A helical minibinder against an OARD1-like ADP-ribose glycohydrolase

The starting design was a helical minibinder of 67 residues that had no well-defined position on its target, an ADP-ribose glycohydrolase OARD1-like protein from Malacalcyonacea, or possibly one domain of it.

Target: MRKPILNILRCSSLYLRSLCRSHAITSTAQVENTGNFSLEETQGQPWKLFLSPVDTAIAHSVSCDFQMDKGIAKQFLKQYGNFNELIEKGLDFPEGREVGKIGVLQTKERFVYYLITRPKWWDSSTLRAMEQSLHSMQSHCIQNNVKRLAIPRIGAHYDRLEWDKVRGLITDIFQHSNITITAYTHR

Starting design: MTLSEETLANLQEFKDTGDWKYFQRAIRLYRKLQAEAEGGSEEDREILAEMYEAFEIVMAAVEEEED

Predicted starting complex, target first:
Amino acid sequence: MRKPILNILRCSSLYLRSLCRSHAITSTAQVENTGNFSLEETQGQPWKLFLSPVDTAIAHSVSCDFQMDKGIAKQFLKQYGNFNELIEKGLDFPEGREVGKIGVLQTKERFVYYLITRPKWWDSSTLRAMEQSLHSMQSHCIQNNVKRLAIPRIGAHYDRLEWDKVRGLITDIFQHSNITITAYTHR
Amino acid sequence: MTLSEETLANLQEFKDTGDWKYFQRAIRLYRKLQAEAEGGSEEDREILAEMYEAFEIVMAAVEEEED
Repeated sequence: MRKPILNILRCSSLYLRSLCRSHAITSTAQVENTGNFSLEETQGQPWKLFLSPVDTAIAHSVSCDFQMDKGIAKQFLKQYGNFNELIEKGLDFPEGREVGKIGVLQTKERFVYYLITRPKWWDSSTLRAMEQSLHSMQSHCIQNNVKRLAIPRIGAHYDRLEWDKVRGLITDIFQHSNITITAYTHR
Repeated sequence: MTLSEETLANLQEFKDTGDWKYFQRAIRLYRKLQAEAEGGSEEDREILAEMYEAFEIVMAAVEEEED
């Protein structure tokens, strides 16, 4: 019997349907297409990146200690595990585990990138560290033929970086890559 | 149960228990719905949109409880 579960969710959904209609207009204004590269900013909560199509890689930033207690990092922890569980699942550090590098988890569906942008969970990042981590991710994407990538506004919260500057780094680094990047923005 | 009914059932279990295995199951079912909606009818796309909204409702509730 479908009714009890759907009724609970349907009652709440009428309010959210009205909100969802308003955000679709914003996403198309941010498309940049240089060669086969594009960066699309979409209105939506970052957890929506977990609903990306198959073959879409996903990424977020972490500290080198892999403390994922807040924000989108907590949802990555819930979805894929804490540091010890990630190591058991084959989390790889192609260039070592340090600021300016990446961790990579290959799941059955997609690559999951952990950009290492700060030493400890309480530290701020720098644009240099973010740039270096983005370069490492771009290299891995090219080597592994990753054509779609979904991200939050990397750097905007616990890295304490300006999104406009990080977006510029993403464009500069990926502009000659055959990749579509979707960034989920949330106010 | 239909795919959409199973998706909602797993989202409800995730909301009730906080166990992320139900979220992961709901994602896999949602993917089957995405595949059915590819090139499909408007009804298929509406079902997909309803499931997407169900994810939004459940995630809002779960995030609020964690704070």

None of these binders was made or assayed, so every structure and binding effect is a prediction. Each mutant was built on and compared with the baseline, the best design up to that point. Residues belong to the binder unless assigned to the target.

F55→A, in helix 3, was predicted to impair binding. Neither design had a reliable pose, so no contact could explain the cost of removing the ring.

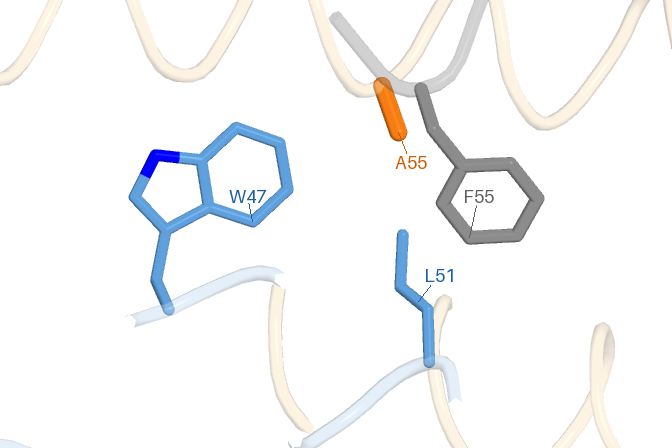
F55→A near target W47 and L51, with the old side chain gray, the new one orange and target residues blue, as in all close-ups. Each close-up shows one of several predicted models, with close polar atoms joined by dashes; the discussion ignores those that don't recur across predictions.

Y30→F, in helix 2, was predicted to be harmless. The phenylalanine lay against target L51, but dropping the hydroxyl brought no advantage, and the tyrosine stayed.

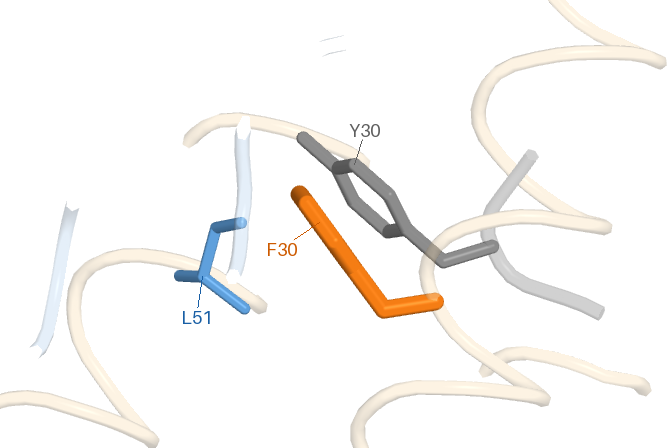
Y30→F near target L51.

With Q12→W + M59→L, in helices 1 and 3, the design was predicted to bind worse. The pose remained uncertain, and neither mutation could be blamed individually.

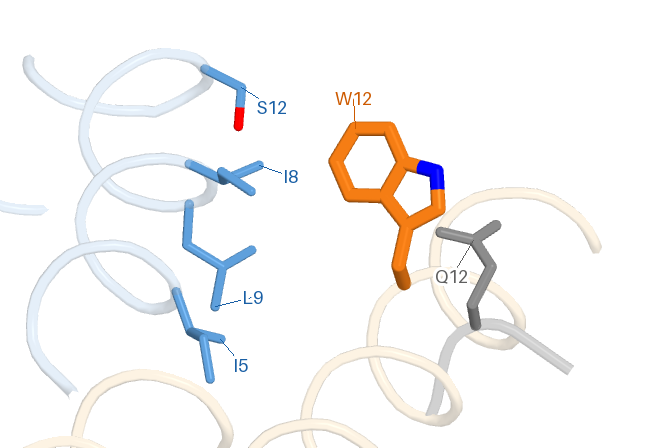
Q12→W near target I5, I8, L9 and S12.

A35→R was predicted to be helpful. The binder now took a definite position, with this helix 2 arginine resting on target K108. The longer side chain may have supplied a foothold beyond alanine's reach. This mutant became the baseline.

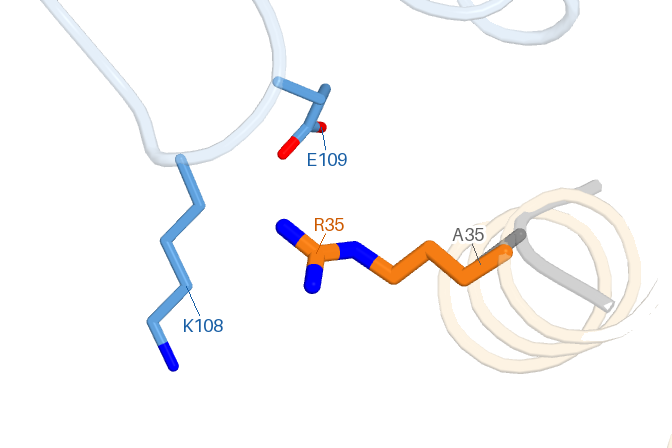
A35→R near target K108 and E109, with the old binder laid onto the new pose.

Q34→H was predicted to be very harmful. The glutamine, on helix 2, had only brushed target L51, S52, P53 and V54, yet with histidine the binder lost its defined pose. A rigid ring may have fitted poorly against this stretch.

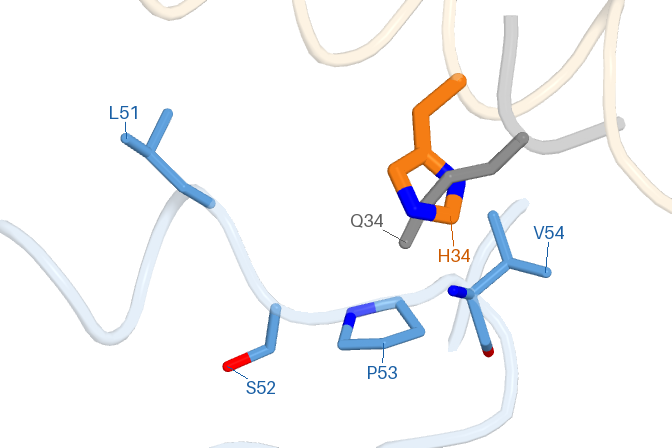
Q34→H near target L51, S52, P53 and V54.

For L8→M, in helix 1, predicted binding was essentially unchanged. Leucine had packed against target L6 and L9, and methionine added target I5 as the pose shifted. Either greasy side chain seemed adequate, and leucine was retained.

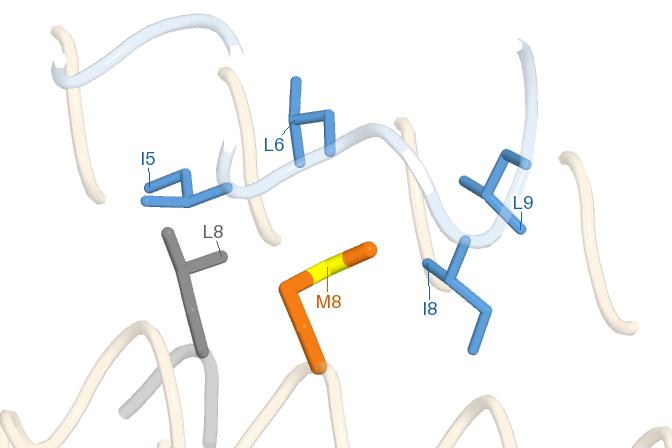
L8→M near target I5, L6, I8 and L9.

Q34→N was predicted to impair binding severely. Asparagine kept the amide on a shorter stem, and again the pose dissolved. Together with the histidine result, this suggested that glutamine's reach and flexibility mattered along target L51 to V54, however light its touch.

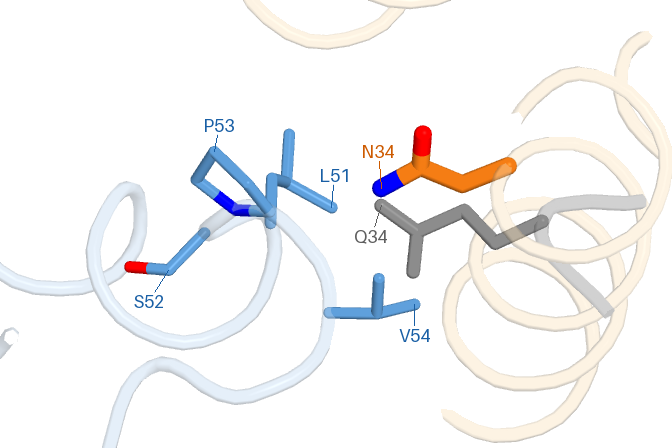
Q34→N near target L51, S52, P53 and V54.

Q24→R, in helix 2, was predicted to improve binding. Arginine preserved the hydrogen bond to the backbone of target K78 but leaned on target Q79 instead of K78. In the shifted pose, W20 also met target Q79, and R31 bonded to the backbone of target F50. The benefit probably came from this better seating of the helix, and the mutation was carried forward.

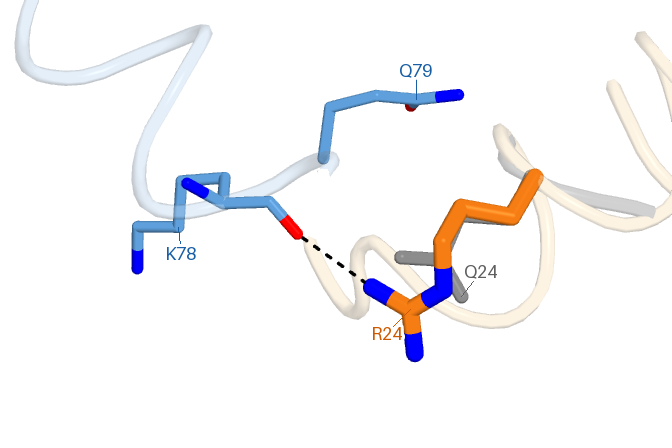
Q24→R near target K78 and Q79, with the old binder laid onto the new pose.

The A61→Y mutant was predicted to bind worse. Neither residue at this helix 3 position held a lasting contact. Q34 gained a hydrogen bond to the backbone of target L51 while W20 lost its packing on target Q79, a trade that did not clearly explain the decline.

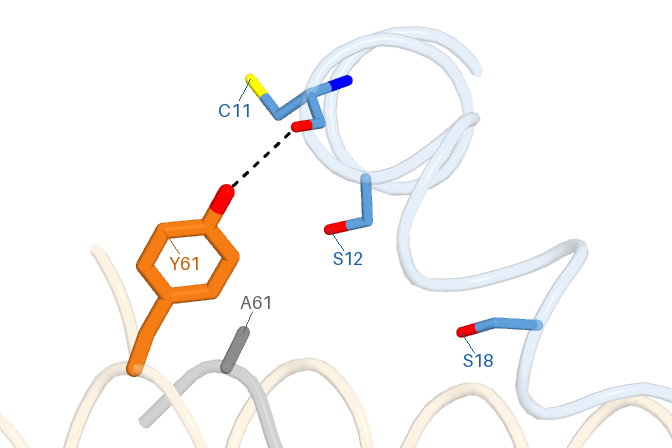
A61→Y near target C11, S12 and S18.

E64→Q was predicted to be neutral and was not adopted. Neither side chain engaged the target consistently, so the charge at this end of helix 3 apparently mattered little.

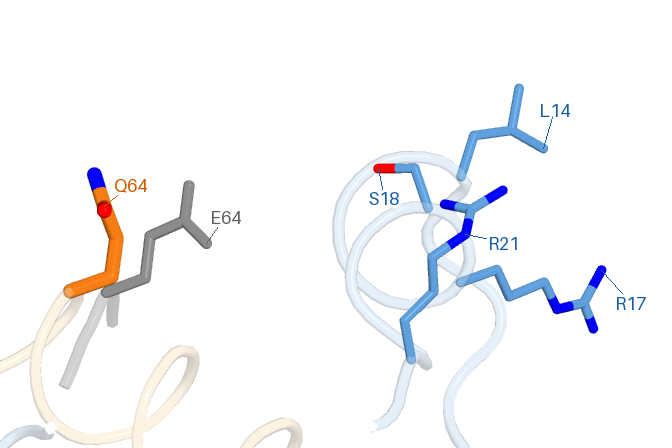
E64→Q near target L14, R17, S18 and R21.

Together, Q12→K + F55→Y were predicted to be strongly harmful. Q12 had grazed target I8, F55 had packed against target W47 and L51, and the mutant had no dependable pose. A new charge or hydroxyl beside these nonpolar residues could have been costly, but the two effects were not separated.

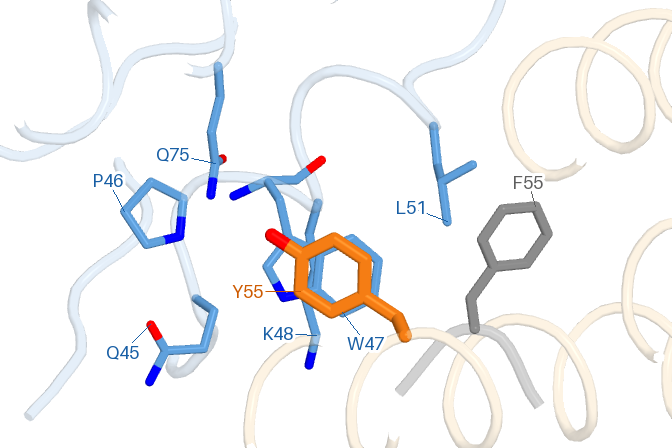
F55→Y near target Q45, P46, W47, K48, L51 and Q75, with the mutant laid onto the earlier design's pose.

R31→H, in helix 2, was predicted to improve binding greatly. Arginine had formed a salt bridge with target E109 and hydrogen bonds to the backbone of target F50 and S52, but it also sat near the positive target R110. Histidine kept the F50 bond, packed against target V54 and E109, and hydrogen-bonded to R110. Elsewhere, W20 exchanged packing on target Q79 for a hydrogen bond, and Q34 bonded to the backbone of target L51. Relief of charge repulsion plausibly outweighed the lost salt bridge, and this became the baseline.

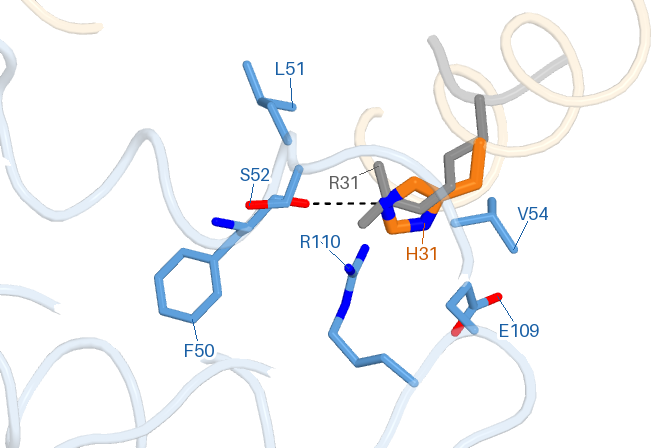
R31→H near target F50, L51, S52, V54, E109 and R110.

E63→Q, in helix 3, was predicted to make little difference. A hydrogen bond to target W47 gave way to glancing contacts with target Q45, W47 and Q75, suggesting that the bond had been worth little. The baseline stood.

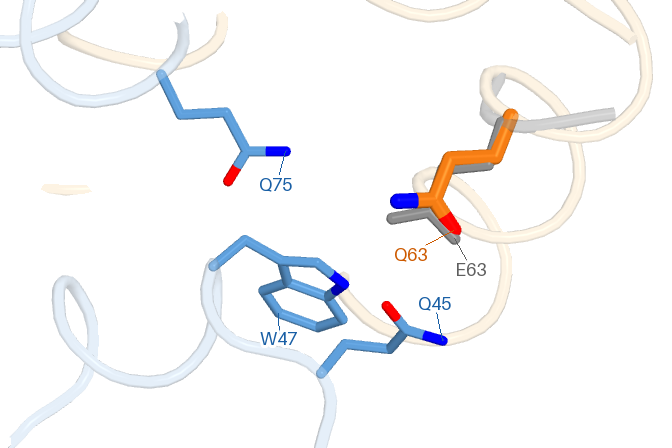
E63→Q near target Q45, W47 and Q75, with the old binder laid onto the new pose.

With I27→T, in helix 2, the design was predicted to bind better. Isoleucine had lain on target F50 and L51. Threonine kept the L51 contact and added a hydrogen bond to target Q79, while F23 gained packing on target F50 and Q79, and H31 on target L51. A smaller, partly polar side chain appeared to suit this edge of the hydrophobic patch, and it was kept.

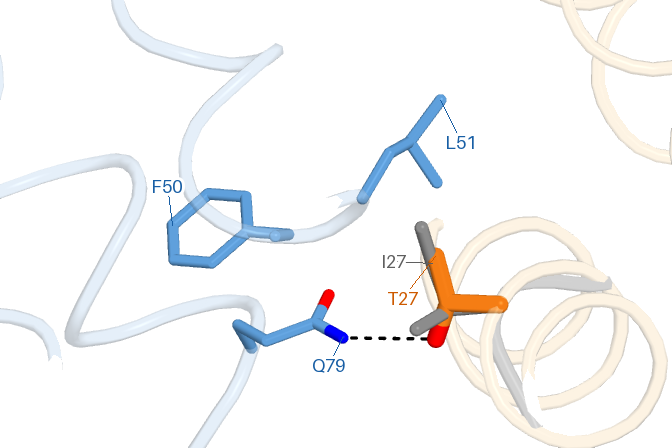
I27→T near target F50, L51 and Q79, with the old binder laid onto the new pose.

The pair F55→A + E63→Q was predicted to be helpful. Alanine retained the contact with target W47 but not L51, and Q63 hydrogen-bonded to target Q45 where glutamate had only skimmed target W47 and Q75. The pose shifted, bringing W20 and T27 onto target F50 and R35 into a salt bridge with target D55. F23 lost target Q79, and H31 lost its target F50 bond and L51 packing. In earlier backgrounds, F55→A alone had been predicted harmful and E63→Q neutral, so the gain presumably depended on their combination or on intervening mutations. Both entered the baseline.

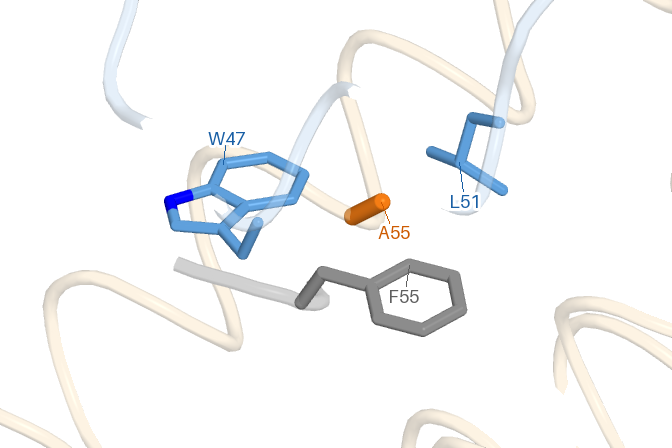
F55→A near target W47 and L51.

A60→R was predicted to be harmless but no help. Neither residue at this helix 3 site made a steady contact, although the pose moved and A55 left target W47. Alanine remained.

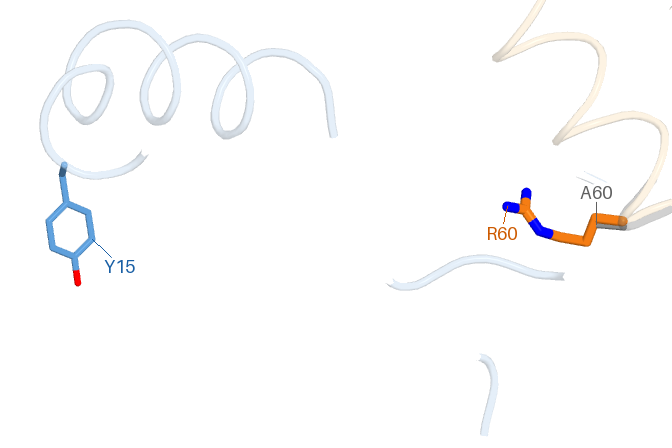
A60→R near target Y15.

R28→H + Y30→W, both in helix 2, gave a mutant predicted to bind far worse. Histidine hydrogen-bonded to target E109, which arginine had scarcely reached, and tryptophan packed on target L51 as tyrosine had. However, the pose shifted, separating E56 from target K48 and breaking the bond between Q63 and target Q45. Those helix 3 losses may have outweighed both the new bond and the removal of a repulsion between E38 and target D55. Neither mutation was tried alone.

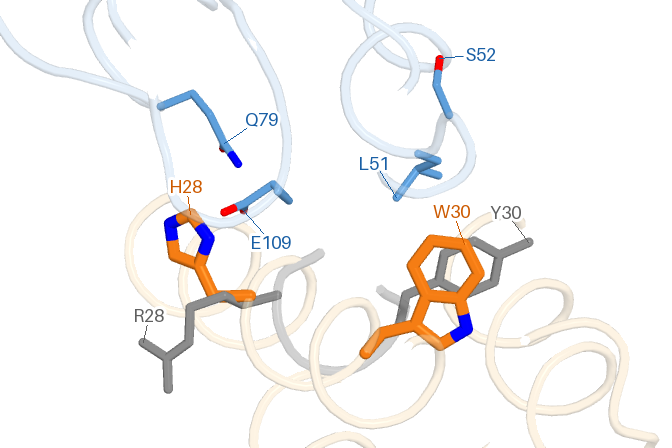
R28→H + Y30→W near target L51, S52, Q79 and E109.

The best design therefore carried Q24→R + I27→T + R31→H + A35→R + F55→A + E63→Q. It had a confidently modelled interface and was predicted to bind far better than the start.

Final design: MTLSEETLANLQEFKDTGDWKYFRRATRLYHKLQREAEGGSEEDREILAEMYEAAEIVMAAVQEEED

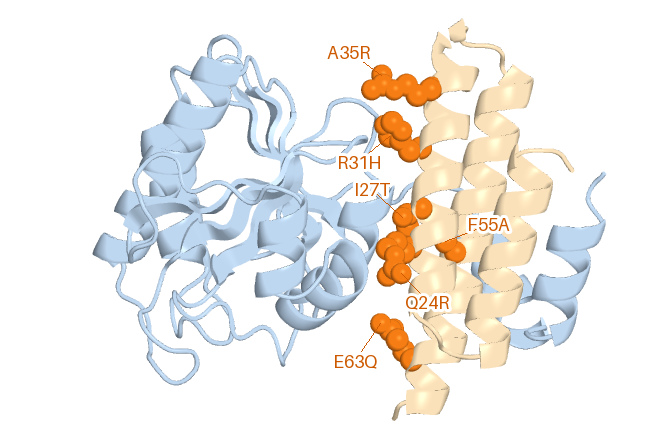
The final complex, with the target pale blue, the binder pale orange and the side chains that differ from the start as orange spheres.

Overall, the predictions favored covering the target's hydrophobic W47, F50 and L51 with two helices. Helix 2 supplied aromatic side chains at W20, F23 and Y30, with phenylalanine also tolerated at 30 in the starting design. Helix 3 contributed Y52, M59 and a small A55, the last favored only alongside Q63 in the later background, while I57 met target L9.

Around that patch, the predictions favored polar side chains of suitable length: arginine at 24 for the target K78 backbone, threonine at 27 for target Q79, histidine at 31 beside target E109, and glutamine at 34 along the target S52 to V54 loop. R35 and E56 paired with target D55 and K48, and Q63 reached target Q45. The predictions disfavored histidine or asparagine at 34, arginine at 31 near target R110, tyrosine at 61, and the combinations W12 with L59, K12 with Y55, and H28 with W30. Changing the charge at 60 or 64, neither in steady contact with the target, offered no predicted benefit.